# Mutating a helical minibinder against peptidyl-tRNA hydrolase

The target was peptidyl-tRNA hydrolase from Thermoplasma acidophilum. Its site comprised a mostly helical face and a neighboring loop, met by helices 2 and 3 of a 93-residue binder.

Target sequence: MVKKMVIAVRKDLDMGKGKIAAQVAHAAVTCAIRSMKINRDVFNEWYDEGQRKIVVKVNDLDEIMEIKRMADSMGIVNEIVQDRGYTQVEPGTITCIGLGPDEEEKLDKITGKYKLL

Starting binder: GLEELYRELAEAEREAREEVRELVREEGPENPDVRLYVAMFEFILETIRAILELLEDDDDDDEADTEDALVGWIFILRDFREDVREARRAARS

Folding the sequences together gives this model.
């Protein structure tokens, strides 16, 4: 079965391209590390298949939290990324959520409705 | 500032690298768990390098964004180092 990772990024924070890239990369790495520890067989397949990652955009924090709720209910590894307080945004601001890696079909049930970044 | 964070990142990388080296020495490079930790370390480092290179080449003045990224990578490397330390302890038990 095809595996992928999906990162959902908030559009409402007016982040520049560099900050988006950094936050997405952070989400990807933390998901990979956690998946290696607690979802190893899926992680191994995803890694060996080429580590496919896609990025989608969401409108606001409410959509991030809905994604998290659905991922938790489906047992999908997920990691919220927060700004660490070194930037001009509020410390602790949630910027994105990473999902997986996991089966493409499971992830599509959560994120299939969002547009690509 | 940035120079201090770059030095701290380099330190976190050295500490994680040493931990991975000890895992490899103790359990052998062909051990499946060892291979996963080595692969993950390489993935982390490649990702850090790609992002820092992208941020370094950016024309806009995103020093605060660079600082945030460096702090995040420092935490990831230190957390990863701790994961490797736990793996080493588990292998000894």
């Amino acid at each position: 079965m095809v595996k992928k990772m999906v990162i959902a990024v908030r559009k409402d924070l007016d982040m520049g391209k560099g900050k988006i890239a950094a936050q997405v990369a952070h989400a990807a790495v933390t998901c990979a590390i956690r998946s290696m520890k607690i979802n190893r067989d899926v992680f191994n397949e995803w890694y060996d298949e080429g580590q496919r990652k896609i990025v989608v955009k969401v409108n606001d924090l409410d959509e991030i939290m809905e994604i998290k709720r659905m991922a938790d209910s489906m047992g999908i590894v997920n990691e919220i990324v927060q700004d660490r307080g070194y930037t001009q945004v509020e410390p602790g601001t949630i910027t994105c959520i990473g999902l997986g890696p996991d089966e493409e079909e499971k992830l599509d049930k959560i994120t299939g409705k969002y547009k690509l970044l | 500032g940035l120079e201090e964070l770059y030095r701290e990142l380099a330190e976190a990388e050295r500490e994680a690298r040493e931990e991975v080296r000890e895992l490899v020495r103790e359990e052998g490079p062909e051990n499946p768990d060892v291979r996963l930790y080595v692969a993950m370390f390489e993935f982390i480092l490649e990702t850090i390098r790609a992002i820092l290179e992208l941020l370094e080449d950016d024309d806009d003045d995103d020093e605060a964004d660079t600082e945030d990224a460096l702090v995040g990578w420092i935490f990831i490397l230190r957390d990863f180092r701790e994961d490797v330390r736990e793996a080493r302890r588990a292998a000894r038990s």

All structures and binding changes were computed, and none was confirmed by measurement. Each design was built from, and compared with, the best so far: the incumbent.

## The target's helical face and loop

Design 1, Y37I, I51M and G72E: a far worse predicted binder. I37 lost the tyrosine's contact with target M36, and M51 kept target A21 and A25 but dropped A22. E72 added a hydrogen bond to target H26 and a salt bridge to target R84, while binder D68 lost its hydrogen bonds. Replacing glycine may have crowded the loop.

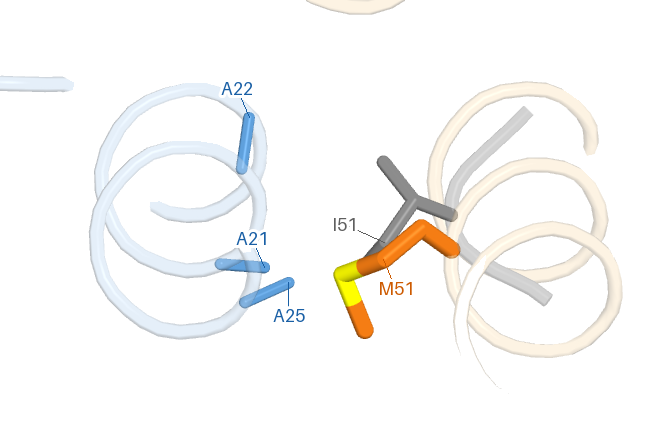
I51M is shown with target A21, A22 and A25 (old side chain gray, new orange, target blue). Each close-up shows one of several predicted models, with close polar atoms joined by dashes; the text counts only contacts that most of the models share.

Design 2 modeled I51W, D68H and W73M, which appeared to impair binding severely. No reliable pose emerged to explain this. Previously, I51 and W73 had covered small nonpolar target residues, and D68 had formed a salt bridge with target K19, which histidine is ill suited to replace.

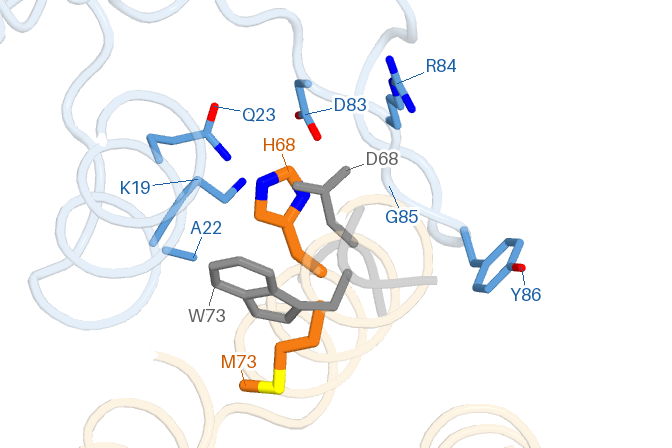
D68H and W73M are shown with target K19, A22, Q23 and R84.

With A64G, D68E and W73F in design 3, predicted affinity fell sharply. E68 kept the bridge to target K19, but G64 only grazed target T87, and F73 gave up most of tryptophan's contact with target A25 and V29. Helix 2 also lost packing, suggesting a wider disturbance.

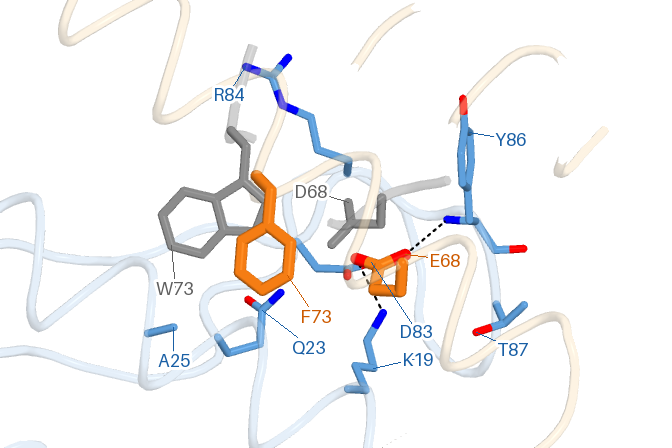
D68E and W73F appear with target K19, A25 and Y86.

What A64G alone did to predicted binding, in design 4, was essentially nothing, and the starting binder remained the incumbent. The alanine methyl against target T87 therefore seemed dispensable.

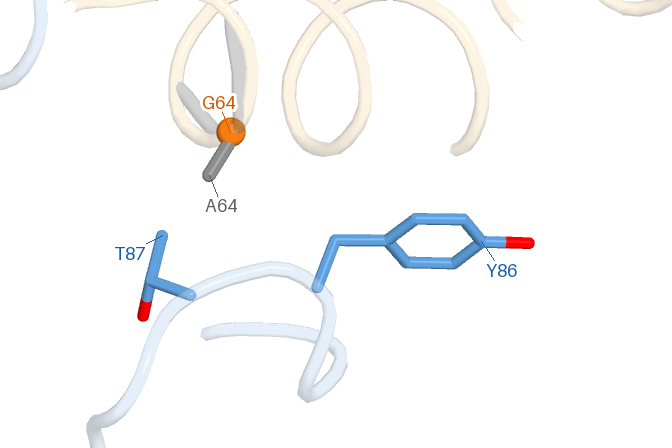
A64G is drawn with target Y86 and T87.

Design 5, with Y37V, A69H and W73Q, was expected to bind far less avidly. Its placement was too uncertain to read contacts. Histidine may have been too bulky where A69 skimmed target A22, and glutamine too polar where W73 covered target A25 and V29.

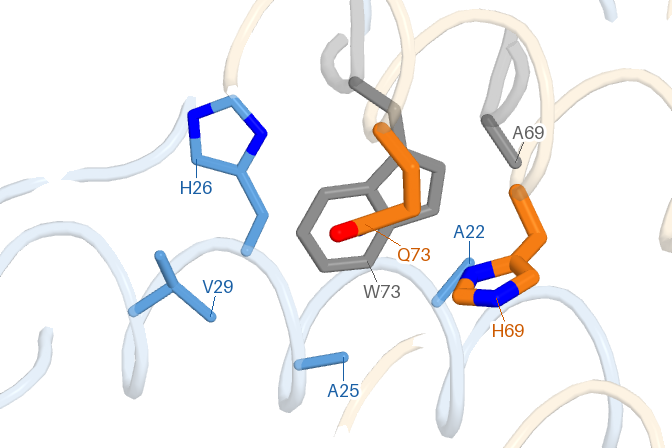
W73Q and A69H appear with target A22, A25, H26 and V29.

According to the prediction, F43Q, A64D and V71R made design 6 worse at holding the target. Binder Q43 traded packing against target V29 for hydrogen bonds to target Y47 and Q51, while D64 left target T87 and R71 left target R84. The polar bonds perhaps could not repay the lost nonpolar contact.

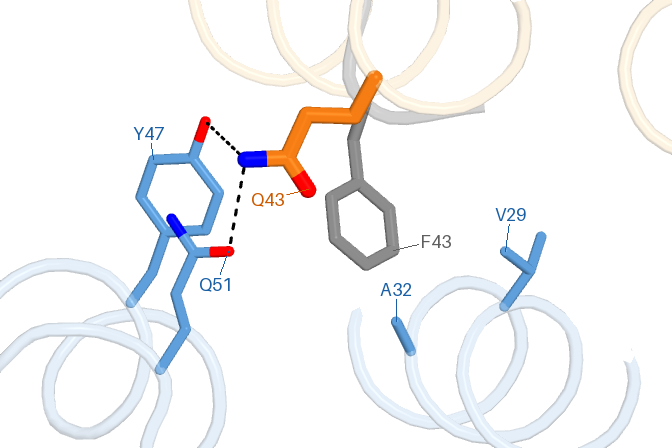
Binder F43Q is shown with target V29, Y47 and Q51.

## Around target R84 and M36

Design 7, F75E: a slightly better predicted binder, and the new incumbent. Phenylalanine on helix 3 had rested against target R84. Glutamate kept that contact and added a salt bridge, so charge pairing plausibly supplied the small gain.

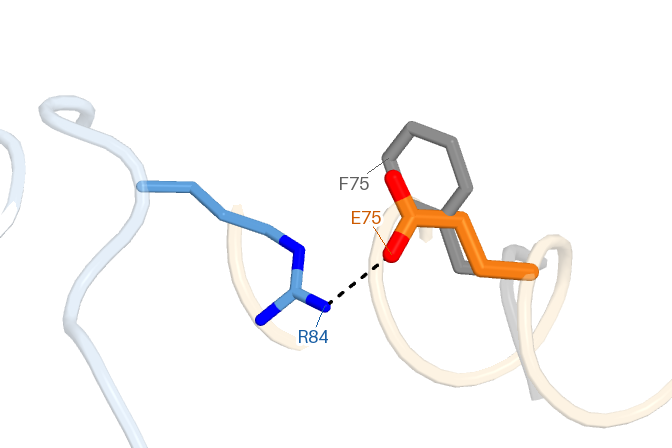
F75E is drawn with target R84.

Design 8 modeled M40V, D65M and W73M, which appeared to weaken binding greatly. V40 no longer reached target A32 or I33, M65 moved from target K19 to G16, K17 and G18, and M73 made no lasting contact. The whole binder shifted, obscuring each mutation's share.

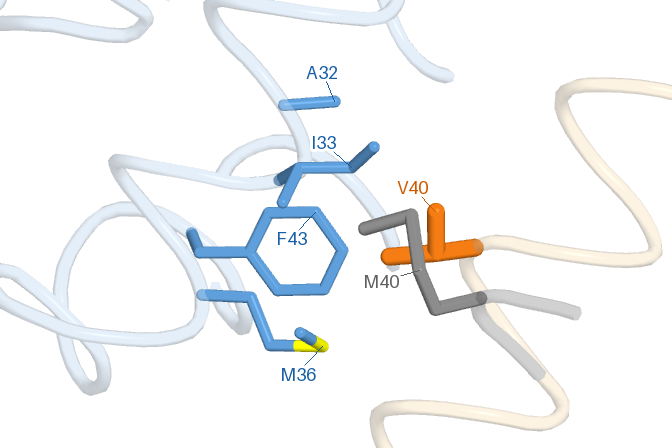
M40V appears with target A32, I33, M36 and F43.

With E67M, V71A and W73F, the predicted affinity of design 9 rose slightly, and all three were kept. M67 still met target Y86, and A71 target R84 and Y86, while F73 only brushed target A25. Methionine may have suited the tyrosine ring, but the contacts did not clearly explain the gain.

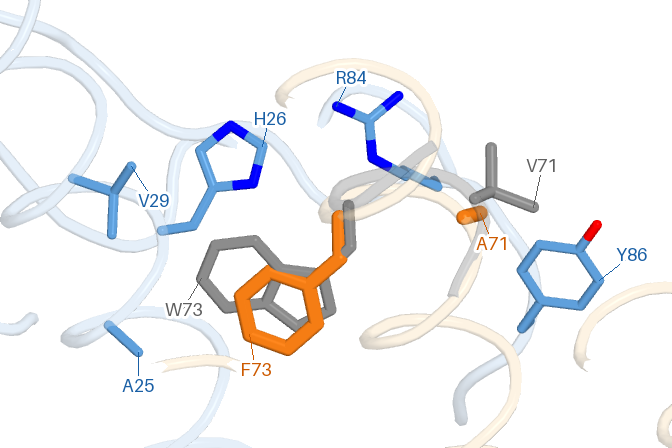
V71A and W73F are shown with target A25, V29, R84 and Y86.

What L36Q, M67R and A71I did in design 10 was reduce predicted binding steeply. Q36 hydrogen-bonded to target R40 and N44 but lost leucine's contact with target F43. R67 and I71 kept their predecessors' loop partners, so the contacts left the size of the drop unexplained.

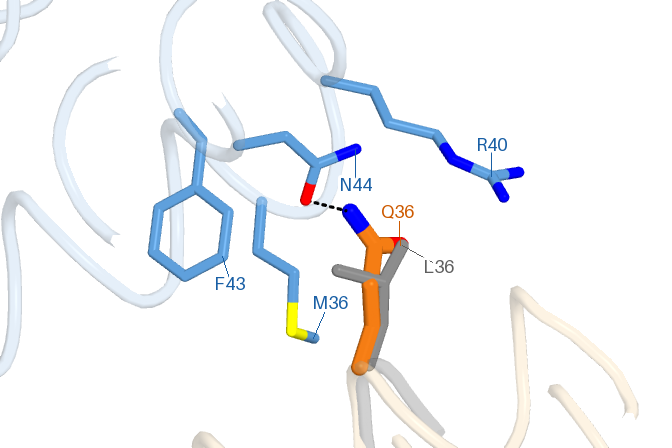
L36Q is drawn with target M36, R40, F43 and N44.

Design 11, with M40L, M67E and E75F, was expected to bind much less avidly. L40 lost target F43, E67 stayed on target Y86, and F75 gave up the salt bridge to target R84. That bridge had been worth little in design 7, so the other mutations probably contributed.

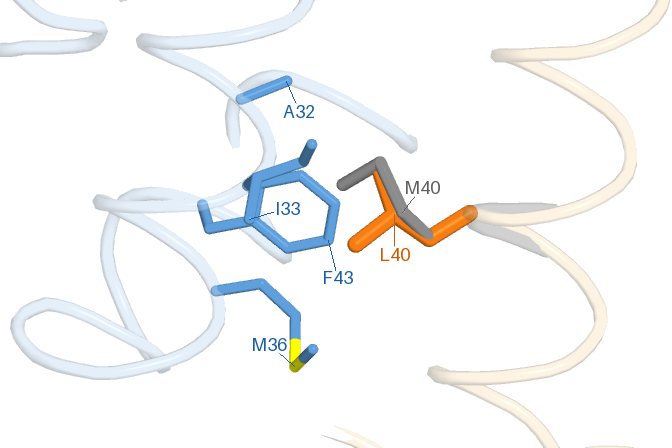
M40L appears with target A32, I33, M36 and F43.

## Binder helix 1 and the target loop

According to the prediction, Y6L left design 12 no better or worse at holding the target, and it was not kept. Neither side chain at this helix 1 position made steady target contact, which probably explained the indifference.

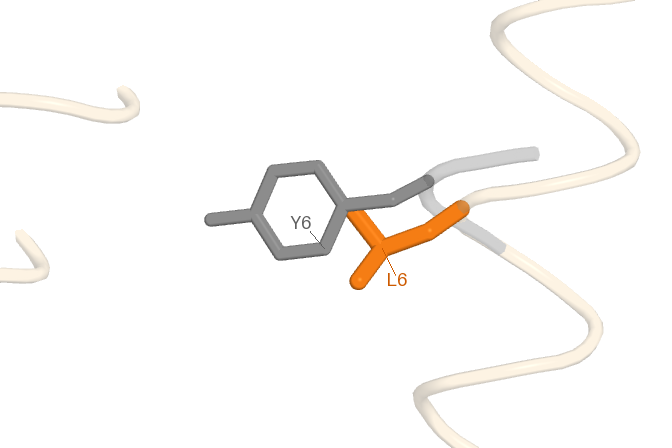
Y6L is shown with no target residue close enough to draw.

Design 13, D68W, G72D and I76N: a far worse predicted binder. W68 spread across the loop but forfeited aspartate's hydrogen bonds and its bridge to target K19. D72 bonded to target H26 and R84, while N76 lost target H26 and T30. Broader contact apparently did not make up for the displaced interactions.

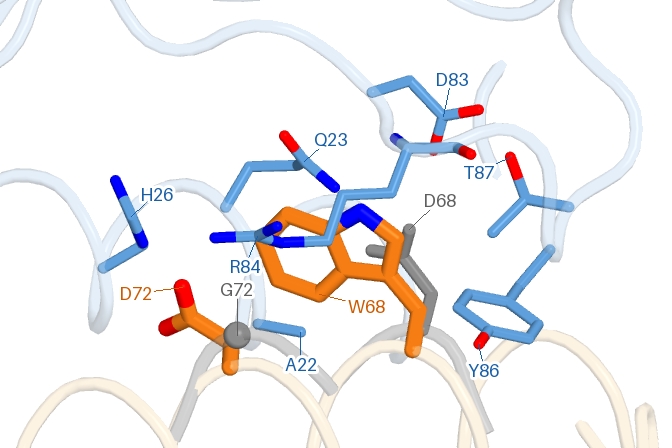
D68W and G72D appear with target Q23, H26, R84 and Y86.

Design 14 modeled M40A, D61S and D68E, which appeared to enhance binding, making it the incumbent. E68 kept the bridge to target K19 and hydrogen-bonded to the backbone of target R84, G85 and Y86, plausibly through its longer reach. S61, in a binder loop, just grazed target G18.

A40 retained only target M36, but binder F43 gained target A28 and W46, perhaps because helix 2 could settle closer. No mutation could be credited alone, and the poor result with D68E in design 3 suggested that context mattered.

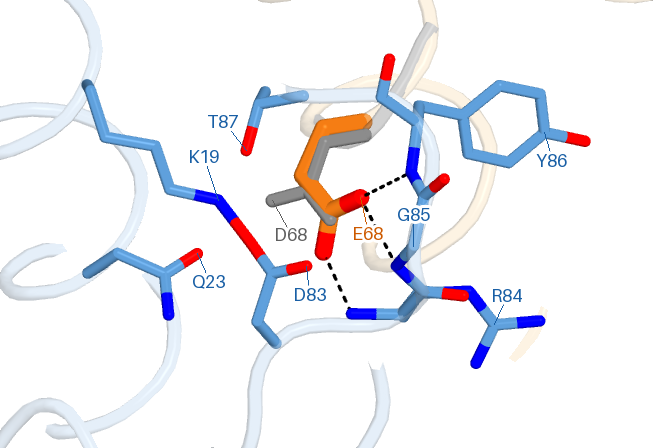
D68E is shown with target K19, R84, G85 and Y86.

With M67E, E68D and A71V in design 15, predicted affinity fell. E67 left target Y86, and V71 moved from target Y86 to R84. The shorter D68 still paired with target K19 but lost its backbone hydrogen bonds while staying near the like-charged target D83. The salt bridge alone seemed insufficient.

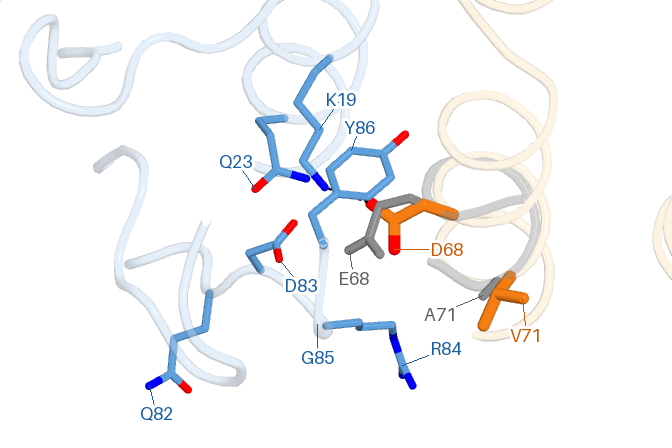
E68D and A71V are drawn with target K19, D83, R84 and Y86.

What A64G, M67E and E75F did to predicted binding in design 16 was next to nothing, so the incumbent stood. G64 loosened from target T87, E67 stayed on target Y86, and F75 lost the bridge to target R84. Neither M67 nor E75 seemed essential here, which cast suspicion on M40L in design 11, though the background differed.

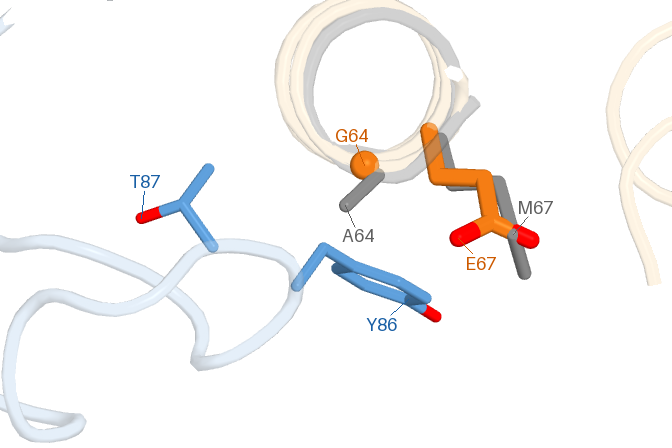
A64G and M67E appear with target Y86 and T87.

## Along binder helix 2

Design 17, with A40Y, A64S and I76N, was expected to bind far less avidly. Y40 reached target A32, I33 and F43, but binder A39 and F43 lost packing, as though the ring had wedged helix 2 away. S64 scarcely met target T87, and N76 swapped packing for hydrogen bonds at target H26 and T30, possibly at a desolvation cost.

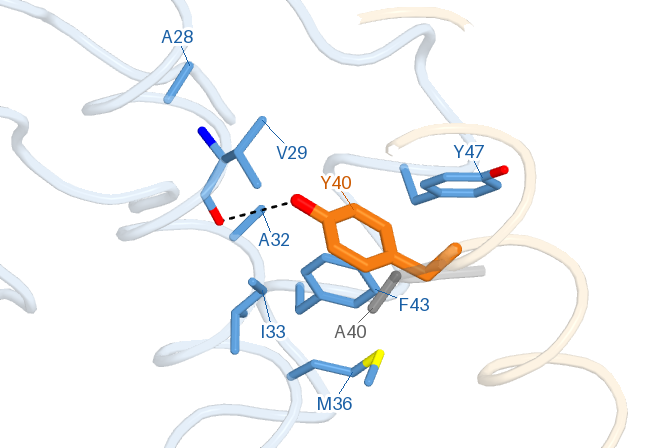
A40Y is shown with target V29, A32, I33, M36 and F43.

According to the prediction, L36A, I51L and L54F made design 18 better at holding the target, and all were kept. A36 let go of target F43, L51 preserved the contacts with target A21, A22 and A25, and F54 added target K17 to A21. An aromatic ring against lysine's aliphatic stem may have helped, as may binder F73 reaching target V29, but no mutation was tested alone.

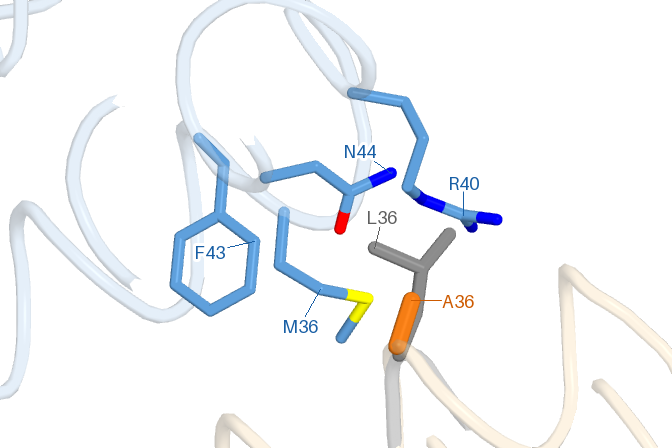
L36A is drawn with target M36, R40, F43 and N44.

## The whole interface

Design 18 was the overall best, predicted to bind far better than the start, with a confidently modeled interface. It carried L36A, M40A, I51L, L54F, D61S, E67M, D68E, V71A, W73F and F75E.

Final binder: GLEELYRELAEAEREAREEVRELVREEGPENPDVRAYVAAFEFILETIRALLEFLEDDDDSDEADTMEALAGFIEILRDFREDVREARRAARS

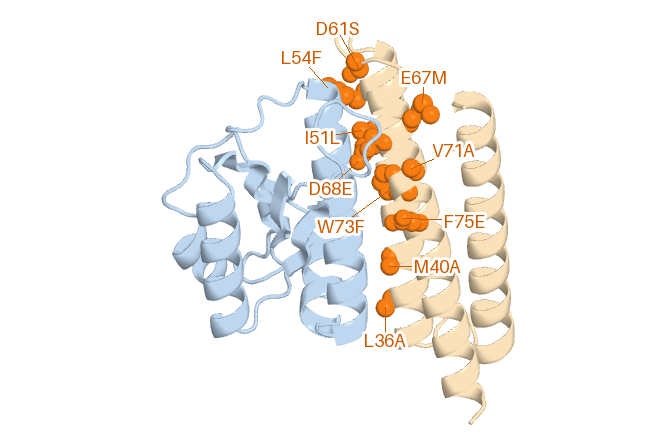
The final complex shows the target in pale blue, the binder in pale orange and the mutated side chains as orange spheres.

The predictions favored nonpolar cover of the target face from A21 to I33, supplied by binder F43, I44, L51, F54, F73 and I76, with small alanines at 36 and 40 beside target M36. At the loop, they favored an acid at binder position 68 that hydrogen-bonded to the target backbone, as E68 still did in the final model without its bridge to target K19. Binder M67 and A71 lay against target Y86. Binder D33, E75 and D83 paired with target R40, R84 and K37, although only E75 was tested, and its benefit was slight.

The predictions disfavored designs with valine, leucine or tyrosine at binder position 40, aromatic rings at 68, acids replacing G72, methionine at 73, or polar amides at 36, 43, 73 or 76. All of these came in combinations, so each warning remained tentative. Repeatedly, new hydrogen bonds did not rescue designs that gave up existing packing.